Side-chain replacements in a minibinder for leucyl/phenylalanyl-tRNA--protein transferase

The target, leucyl/phenylalanyl-tRNA--protein transferase from Yersinia pseudotuberculosis serotype O:3: MRVTQLSSQSFIFPSPELALREPNGLLALGGDLTAPRLLAAYQRGIFPWFNPGEMILWWSPDPRAVLFPEDLHISRSMRRFIRHCPYRFTLNHAFADVISACATERDEGTWIGRDVQQAYCQLHALGHAHSLEVWLENELVGGLYGVAVGAVFCGESMFSRADNASKSALMVFCHHFTQHGGELIDCQVLNAHTASLGAVEIPRNFFLQQLSQLQFSPLPAECWLPQSLNFSSAMQ

The starting minibinder, 65 residues long: VSDDDFAELFKGANEGEYLLMAILKAFLIAKGVSPEEIYNEVKAIKRLASEGKREYFEMLKERLQ

Predicted structure:
Amino acid sequence: MRVTQLSSQSFIFPSPELALREPNGLLALGGDLTAPRLLAAYQRGIFPWFNPGEMILWWSPDPRAVLFPEDLHISRSMRRFIRHCPYRFTLNHAFADVISACATERDEGTWIGRDVQQAYCQLHALGHAHSLEVWLENELVGGLYGVAVGAVFCGESMFSRADNASKSALMVFCHHFTQHGGELIDCQVLNAHTASLGAVEIPRNFFLQQLSQLQFSPLPAECWLPQSLNFSSAMQ
Amino acid sequence: VSDDDFAELFKGANEGEYLLMAILKAFLIAKGVSPEEIYNEVKAIKRLASEGKREYFEMLKERLQ
């Protein structure tokens, strides 16, 4: 069995079917975090995940965790919260601050190092990575960021510094995303938090089949423009 | 040594240990090392990482040469 060492001469990845079973989804090592490489990876259902300062590792796990936006779970307590929500929401106003907050909100070391932050800020500048910000007055108290591949949003990370901030971010995002033709949220690997919000595991081959079609379903340009967002009456 | 044996080995690792073990396994696979030796090396680096950074750094340097 071989794990591919990526060439600096091309952006080609091995087939995700060649990924190891243990550790689940390890496909390749090396390469770089340049925008063309990252885009090639996301378009193939592949993502980087590695310790800061160590070799880049590339993953495509089986099963794959996803959130179908229509299946977002909204608890009764959350429905009460949104009626008097003290937060403002923006899209693409503070990408660097959101990814930096995601990097620092962990009790243990973070996989989101300086090189990752710089690379994803460049993806953002190129119109491929997006952030949602949650504000209490003028203070950033939550958010999420990820990479858009057509009608798929590859959710990278989220953070919360106040009650319900990340849940509110995801609710506002899902509504906005679906209103503009978004169909699928990639969550990579399931955890208890995303499971509580309605994320599920599906076979990798089914995820890759969906991705291969949905990446060519363009969203309208206004979907990702920097803008203010609100809960709609339909979400209440 | 099976995928189930590796699954059990990875199951107890924290995120940093998990990714370190993944690098070592990937590199030893690339070098053509036997599954049994890979298992022993990955188990050893997991233990050293949980006990102290200095010892696993030296092990990693030797193996990645």

The target site combines a hydrophobic patch (Pro23, Trp49, Phe50, Leu57, Trp59) with polar loop residues (Arg21, Glu22, Asn51, Glu54) and the chain's N-terminus. Binder helix 2 lies across the patch, while helix 1 meets the target loop from Arg21 to Pro23. All structures and binding effects here are computed predictions, not measurements. Each mutant is built on and compared with the working design, the best sequence up to that point.

1. Binder Glu15 hydrogen-bonds to target Trp49 and pairs with Arg106, binder Ile23 rests on target Glu54 and Leu57, and binder Ile29 on target Arg2 and Leu20. What do E15Y, I23D and I29D do? Result: They are predicted to destabilize the complex greatly. No reliable pose emerges, but placing carboxylates at hydrophobic packing positions is a plausible cost.

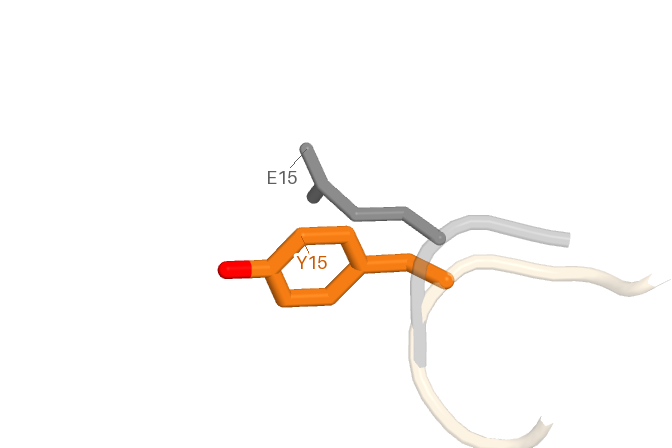
E15Y, with the old binder overlaid on the new pose, the old side chain gray and the new orange; target residues, otherwise blue, are too distant to appear. Only one of the repeated predictions is pictured each time, with dashes for its possible hydrogen bonds; the description keeps to bonds found in a majority of the models.

2. Binder Asp3 forms a salt bridge with target Arg21, and binder Lys25 hydrogen-bonds to the backbone of target Glu22. How does D3R with K25N fare? Result: A large destabilization is predicted, and the binder's placement is uncertain. Its Arg3 may repel target Arg21, and asparagine may fall short of the backbone.

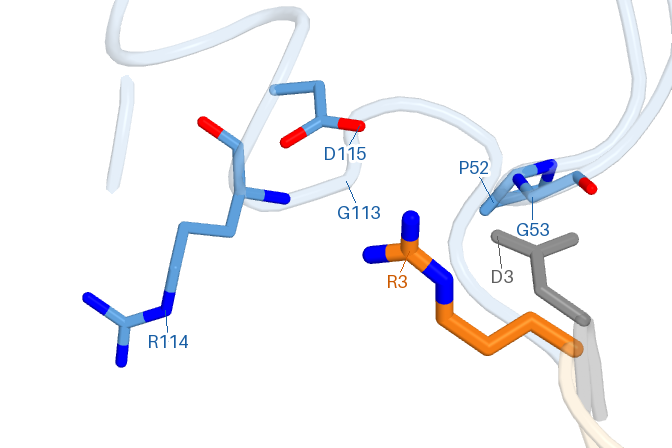
D3R, with the old binder overlaid on the new pose, near target Pro52, Arg114 and Asp115.

3. What follows from I23K, K25R and I29W, which replace the side chains meeting target Glu54 and Leu57, Glu22, and Arg2 and Leu20, respectively? Result: This mutant is predicted to destabilize the complex severely. Binder Lys23 pairs with target Glu54, binder Arg25 keeps the backbone bond, and binder Trp29 covers target Met1 to Val3, while binder Leu19 loses target Trp59. These mostly reasonable contacts do not explain so large a decline.

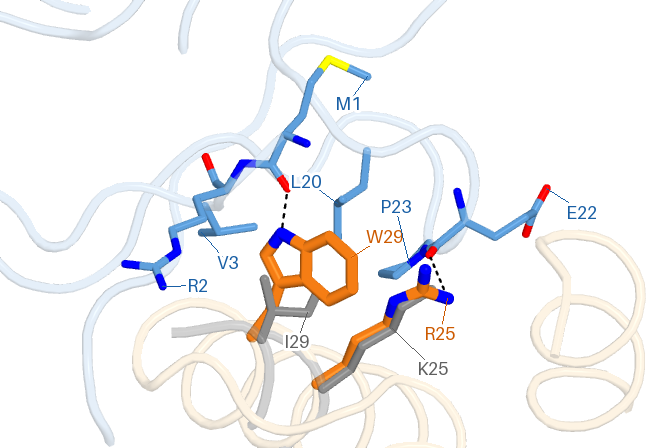
I29W and K25R beside target Met1, Arg2, Val3, Leu20 and Glu22.

4. Binder Asp3 pairs with target Arg21, and binder Ala30 grazes target Gln5. What is the effect of D3A with A30H? Result: The complex is predicted to be far less stable, with no dependable pose. Either the missing salt bridge or crowding by histidine could contribute.

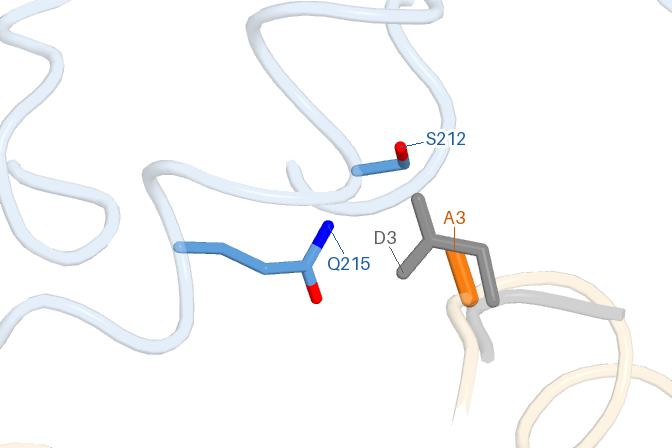
D3A, with the old binder overlaid on the new pose, near target Ser212 and Gln215.

5. What happens when E15P and K25L replace the side chains that hydrogen-bond to target Trp49 and Glu22? Result: The pair is predicted to destabilize the complex sharply. The binder cannot be placed with confidence, perhaps because it gives up polar anchors toward both ends of helix 2.

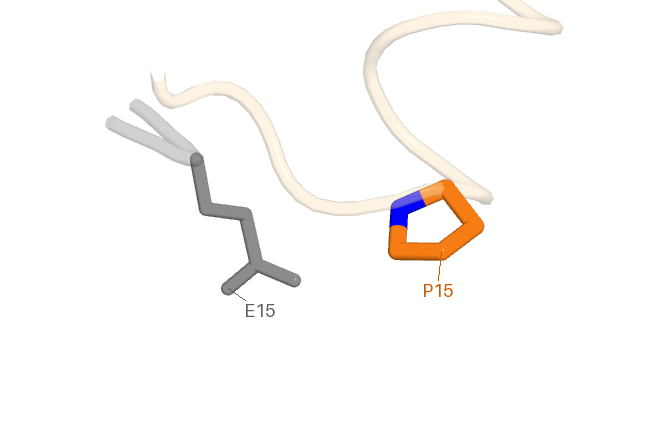
E15P, with the old binder overlaid on the new pose and no target residue near enough to draw.

6. Binder Ala44 and Met59, in helices 3 and 4, make no lasting target contact. What do A44V and M59W change? Result: Predicted stability stays about the same, and the mutant is set aside. Contacts shift along helix 2, but neither new side chain engages the target, which probably explains the tolerance.

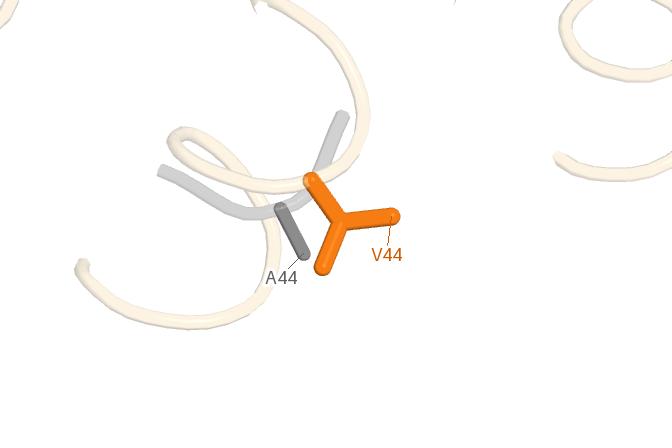
A44V, with no target residue near enough to draw.

7. Binder Glu15 meets target Trp49 and Arg106, binder Ile23 meets target Glu54 and Leu57, and binder Ala44 has no steady target partner. How do E15P, I23Q and A44E fare? Result: They are predicted to destabilize the complex. Binder Gln23 lies against target Glu54, Met55 and Leu57, but binder Pro15 only brushes target Glu108. The loss of salt bridges to target Arg106 and Arg21 may go uncompensated here.

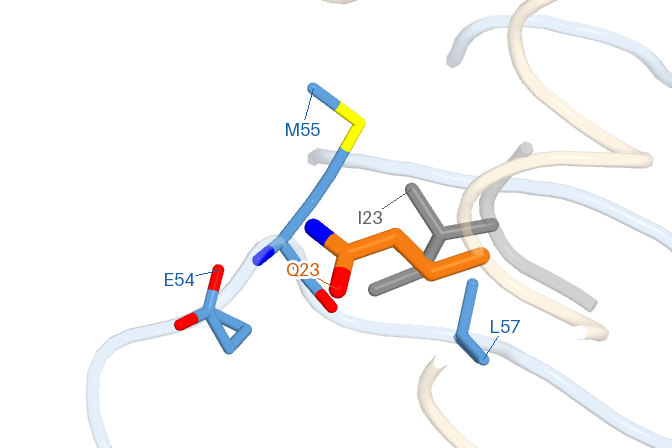
I23Q beside target Glu54, Met55 and Leu57.

8. In the binder, loop residue Asn14 skims target Glu108, Lys25 bonds to target Glu22, and Phe57 lacks a steady target contact. What comes of N14S, K25L and F57K? Result: The prediction is a much less stable complex. Without a trustworthy pose, the cause remains open.

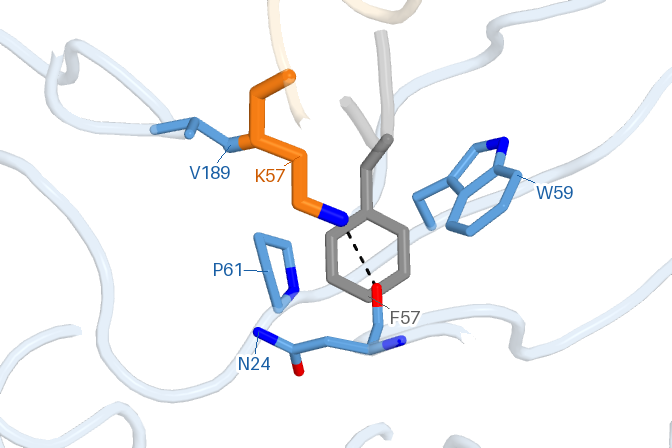
F57K, with the old binder overlaid on the new pose, near target Asn24, Trp59, Pro61 and Val189.

9. Binder Gly16 makes a backbone hydrogen bond with target Asn51, binder Glu15 contacts target Trp49 and Arg106, and binder Ile23 contacts target Glu54 and Leu57. What do E15P, G16R and I23Q do? Result: They are predicted to stabilize the complex, and all three enter the working design. Binder Gln23 hydrogen-bonds to target Glu54 and the Met55 backbone while packing against Met55 and Leu57. Binder Arg16 keeps the bond to target Asn51, which binder Pro15 grazes. Glutamine plausibly suits this partly polar edge, and arginine favors a helix more than glycine does. Mutant 7 hints that G16R matters, but its A44E clouds the comparison.

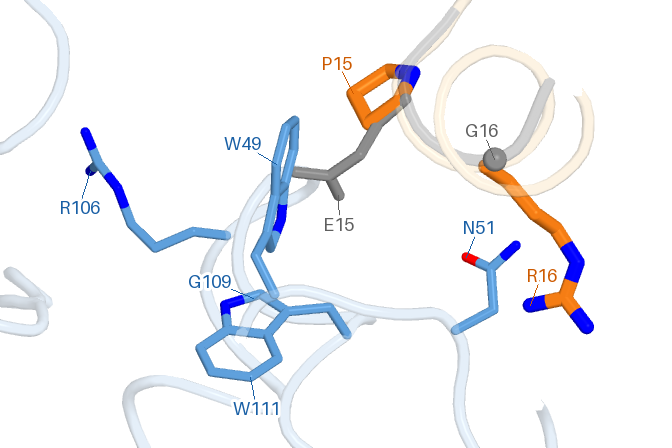
E15P and G16R near target Trp49, Asn51, Arg106 and Trp111.

10. Binder Ala7 touches target Glu22, and binder Gln23 bonds to target Glu54 and Met55. How does A7E with Q23F compare? Result: Little change in stability is predicted, so neither is kept. Binder Glu7 pairs with target Arg21 but sits near the like-charged Glu22. Binder Phe23 packs against target Met55 and Leu57 without hydrogen bonds. Gains and losses may cancel.

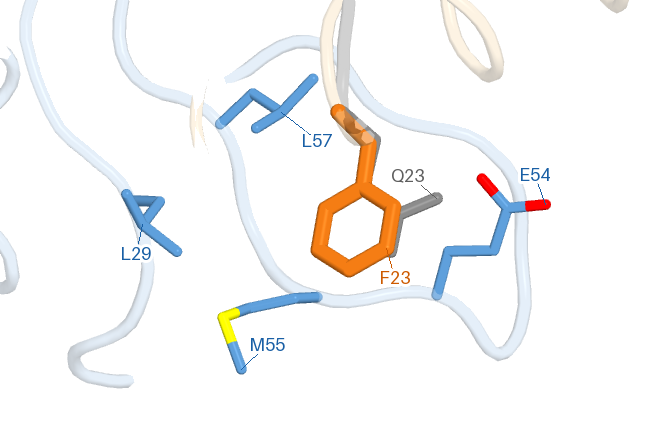
Q23F beside target Leu29, Glu54, Met55 and Leu57.

11. What if R16P and Q23A replace the residues bonded to target Asn51 and to target Glu54 and Met55? Result: This combination is predicted to destabilize the complex. Binder Pro16 hardly reaches target Asn51, and binder Ala23 retains only packing against target Met55 and Leu57. Proline lacks an amide hydrogen and alanine a polar tip, so losing these bonds together may be costly.

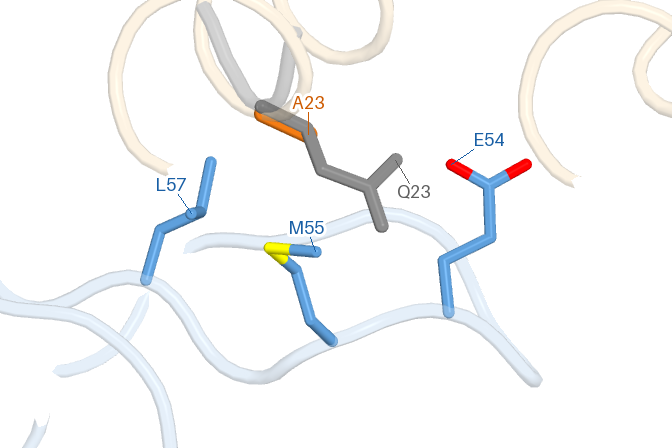
Q23A beside target Glu54, Met55 and Leu57.

12. Binder Lys25 now lies against target Met1 and Leu20 and bonds to the Glu22 backbone, while binder Ala30 grazes target Val3, Gln5 and Leu29. What do K25L and A30V bring? Result: They are predicted to stabilize the complex slightly and join the working design. Binder Leu25 meets target Met1 and Pro23, binder Val30 meets target Gln5 and Met55, and binder Tyr18 gains hydrogen bonds to target Glu22 and Asn24. Closer nonpolar packing may outweigh the hydrogen bonds lost at binder positions 16, 23 and 25. Given mutants 5 and 8, the effect of K25L seems to depend on context.

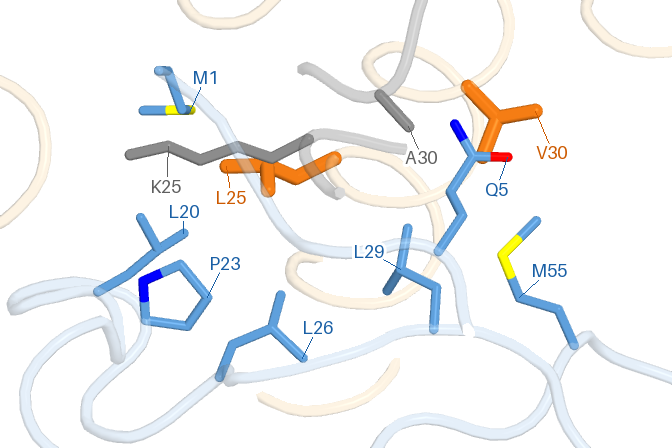
K25L and A30V among target Met1, Gln5, Leu20, Pro23 and Met55.

13. Binder Leu20 and Phe27 lightly touch target Asn51 and Met55, respectively. What is the effect of L20Y with F27V? Result: The complex is predicted to be about as stable as before, and the working design stands. Binder Tyr20 rests on target Asn51 and Glu54, and binder Val27 on target Met55. Contacts lost at target Glu22 and Pro23 may offset this.

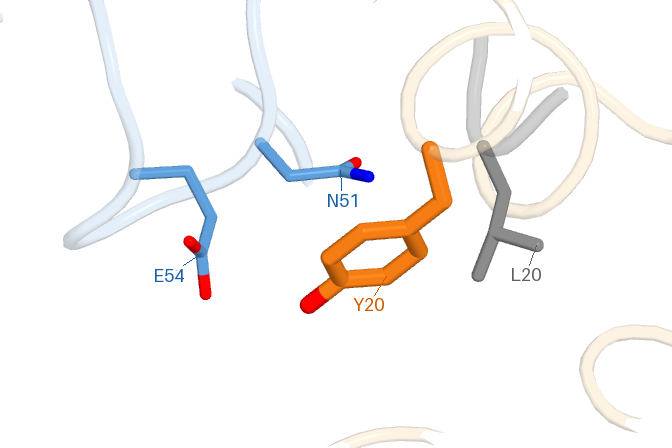
L20Y beside target Asn51 and Glu54.

14. Binder Tyr18 nestles against target Pro23, Trp49 and Trp59 and bonds to Glu22 and Asn24. Binder Asp3 now only grazes target Arg21, and binder Lys61 pairs with target Glu54. How do D3E, Y18N and K61N fare? Result: They are predicted to destabilize the complex greatly. Binder Asn18 keeps only target Pro23, while binder Glu3 makes glancing contacts and Asn61 loses the salt bridge. Removing the ring from the tryptophans is a likely cause, though not an isolated one.

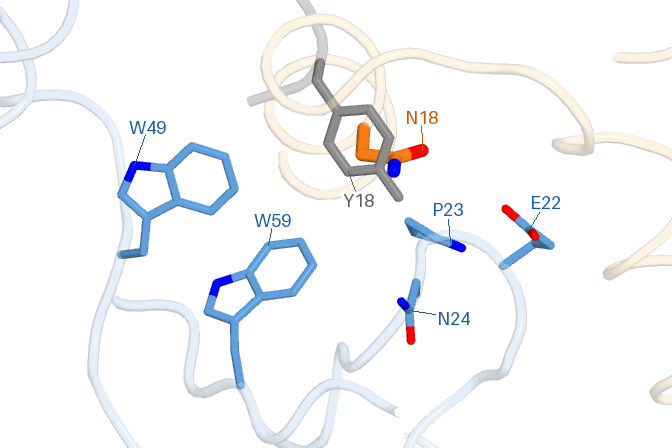
Y18N among target Glu22, Pro23, Asn24, Trp49 and Trp59.

15. Binder Phe6 touches target Met1, binder Leu19 target Trp49, Phe50 and Asn51, and binder Ala22 target Pro23 and Trp59. What follows from F6N, L19F and A22Y? Result: Severe destabilization is predicted, and the pose is unresolved. The larger rings may not fit where helix 2 presses against the target.

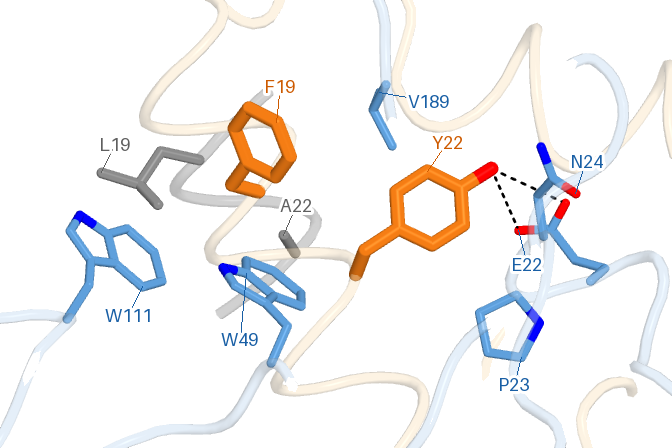
L19F and A22Y, with the old binder overlaid on the new pose, near target Pro23, Trp49 and Trp111.

16. Binder Leu20 skims target Asn51, and binder Ile38 in helix 3 has no steady target contact. What does L20Y with I38V do? Result: It leaves predicted stability essentially unchanged and is not adopted. Binder Tyr20 leans on target Glu54, while binder Val38 stays off the interface. Binder Leu19 regains target Trp59, perhaps balancing losses at target Glu22.

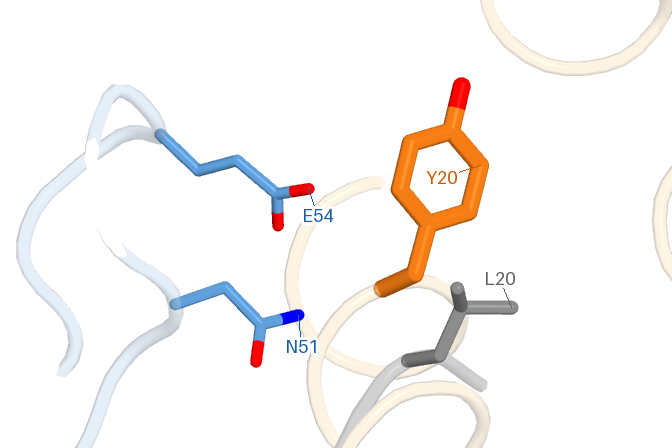
L20Y with target Asn51 and Glu54.

17. Binder Phe6 meets target Met1, binder Tyr18 sits against target Pro23, Trp49 and Trp59, and binder Phe57 brushes target Glu54. What happens with F6H, Y18H and F57H? Result: The histidines are predicted to destabilize the complex strongly. Binder His6 touches target Met1 and Glu22, binder His57 has no steady partner, and binder His18 keeps only target Pro23. As in mutant 14, the lost tryptophan contacts suggest that position 18 needs a larger, less polar ring.

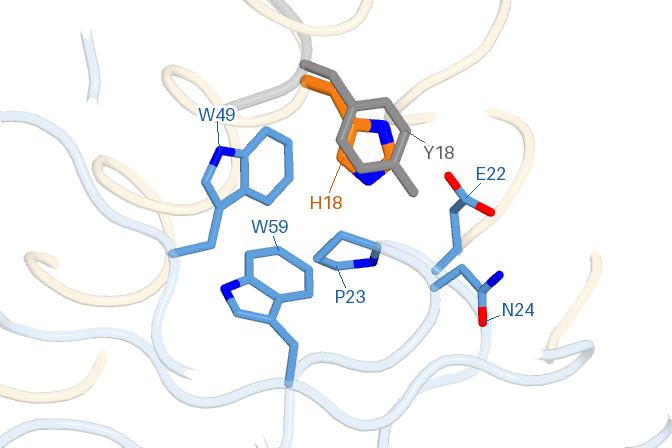
Y18H among target Glu22, Pro23, Asn24, Trp49 and Trp59.

18. Binder Phe10 covers target Glu22 and Pro23, binder Leu19 meets target Trp49 to Asn51, and binder Lys61 pairs with target Glu54. How do F10M, L19V and K61E compare? Result: A far less stable complex is predicted. Binder Met10 keeps target Pro23 and binder Val19 keeps leucine's partners, but the salt bridge and binder Tyr18's hydrogen bonds disappear. Looser packing and a charge reversal near target Glu54 are possible reasons.

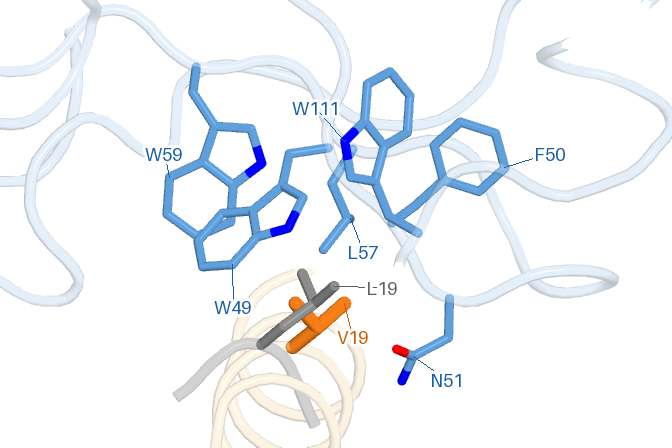
L19V among target Trp49, Phe50, Asn51 and Trp59.

19. Binder Leu20 grazes target Asn51; in binder helix 3, Pro35 grazes target Met1, and Asp-like neighbor positions aside, Glu41 makes no steady target contact. What do L20Y, P35K and E41D do? Result: They are predicted to stabilize the complex slightly and are carried forward. Binder Tyr20 rests on target Glu54 and binder Lys35 on target Met1, while binder Asp41 stays clear. Since mutants 13 and 16 carry L20Y without a gain, the helix 3 replacements may contribute, but neither is tested alone.

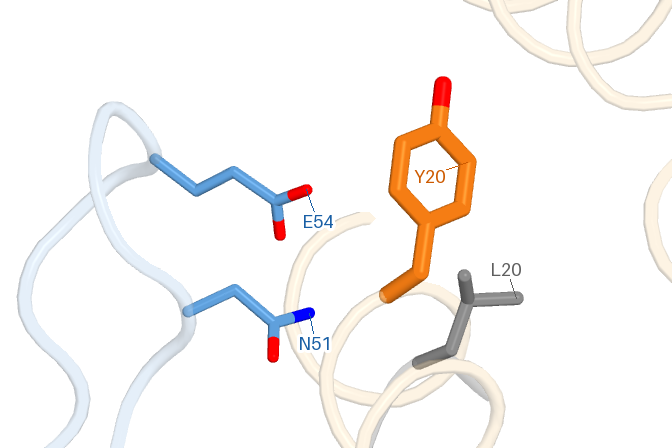
L20Y next to target Asn51 and Glu54.

The best design overall is mutant 19, which carries E15P, G16R, L20Y, I23Q, K25L, A30V, P35K and E41D. Its interface is modelled with confidence, and its complex is predicted to be far more stable than the starting one.

Its sequence: VSDDDFAELFKGANPREYLYMAQLLAFLIVKGVSKEEIYNDVKAIKRLASEGKREYFEMLKERLQ

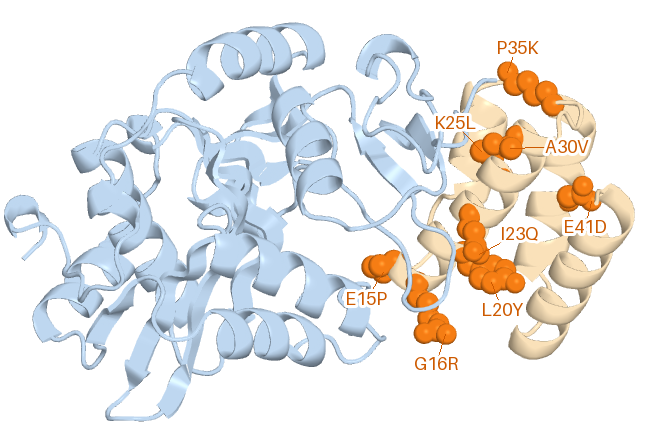
The whole final complex, with the target pale blue, the binder pale orange and side chains that differ from the start as orange spheres.

The predictions favor an interface carried by binder helix 2. At its center are a large aromatic at position 18, leucine at 19 and a small residue at 22, together covering target Pro23, Trp49, Phe50 and Trp59. Binder Gln23 offers both packing and hydrogen bonds at target Glu54 and Met55, although phenylalanine is tolerated alongside A7E. Binder Arg16, following Pro15, makes a backbone bond with target Asn51, and binder Tyr20 fits against target Glu54. Aliphatic side chains at binder positions 25, 29 and 30 suit the target's N-terminal stretch. From helix 1, the favored arrangement puts Asp3 by target Arg21 and binder Phe6 and Phe10 on target Met1 and Pro23.

The predictions disfavor mutants with smaller polar residues at binder position 18, bulky rings at 19 and 22, charges at 23, aspartate or tryptophan at 29, proline at 16, or replacements of Asp3 or Lys61. Every mutant combines replacements, so these preferences are inferences that may shift with the surrounding sequence.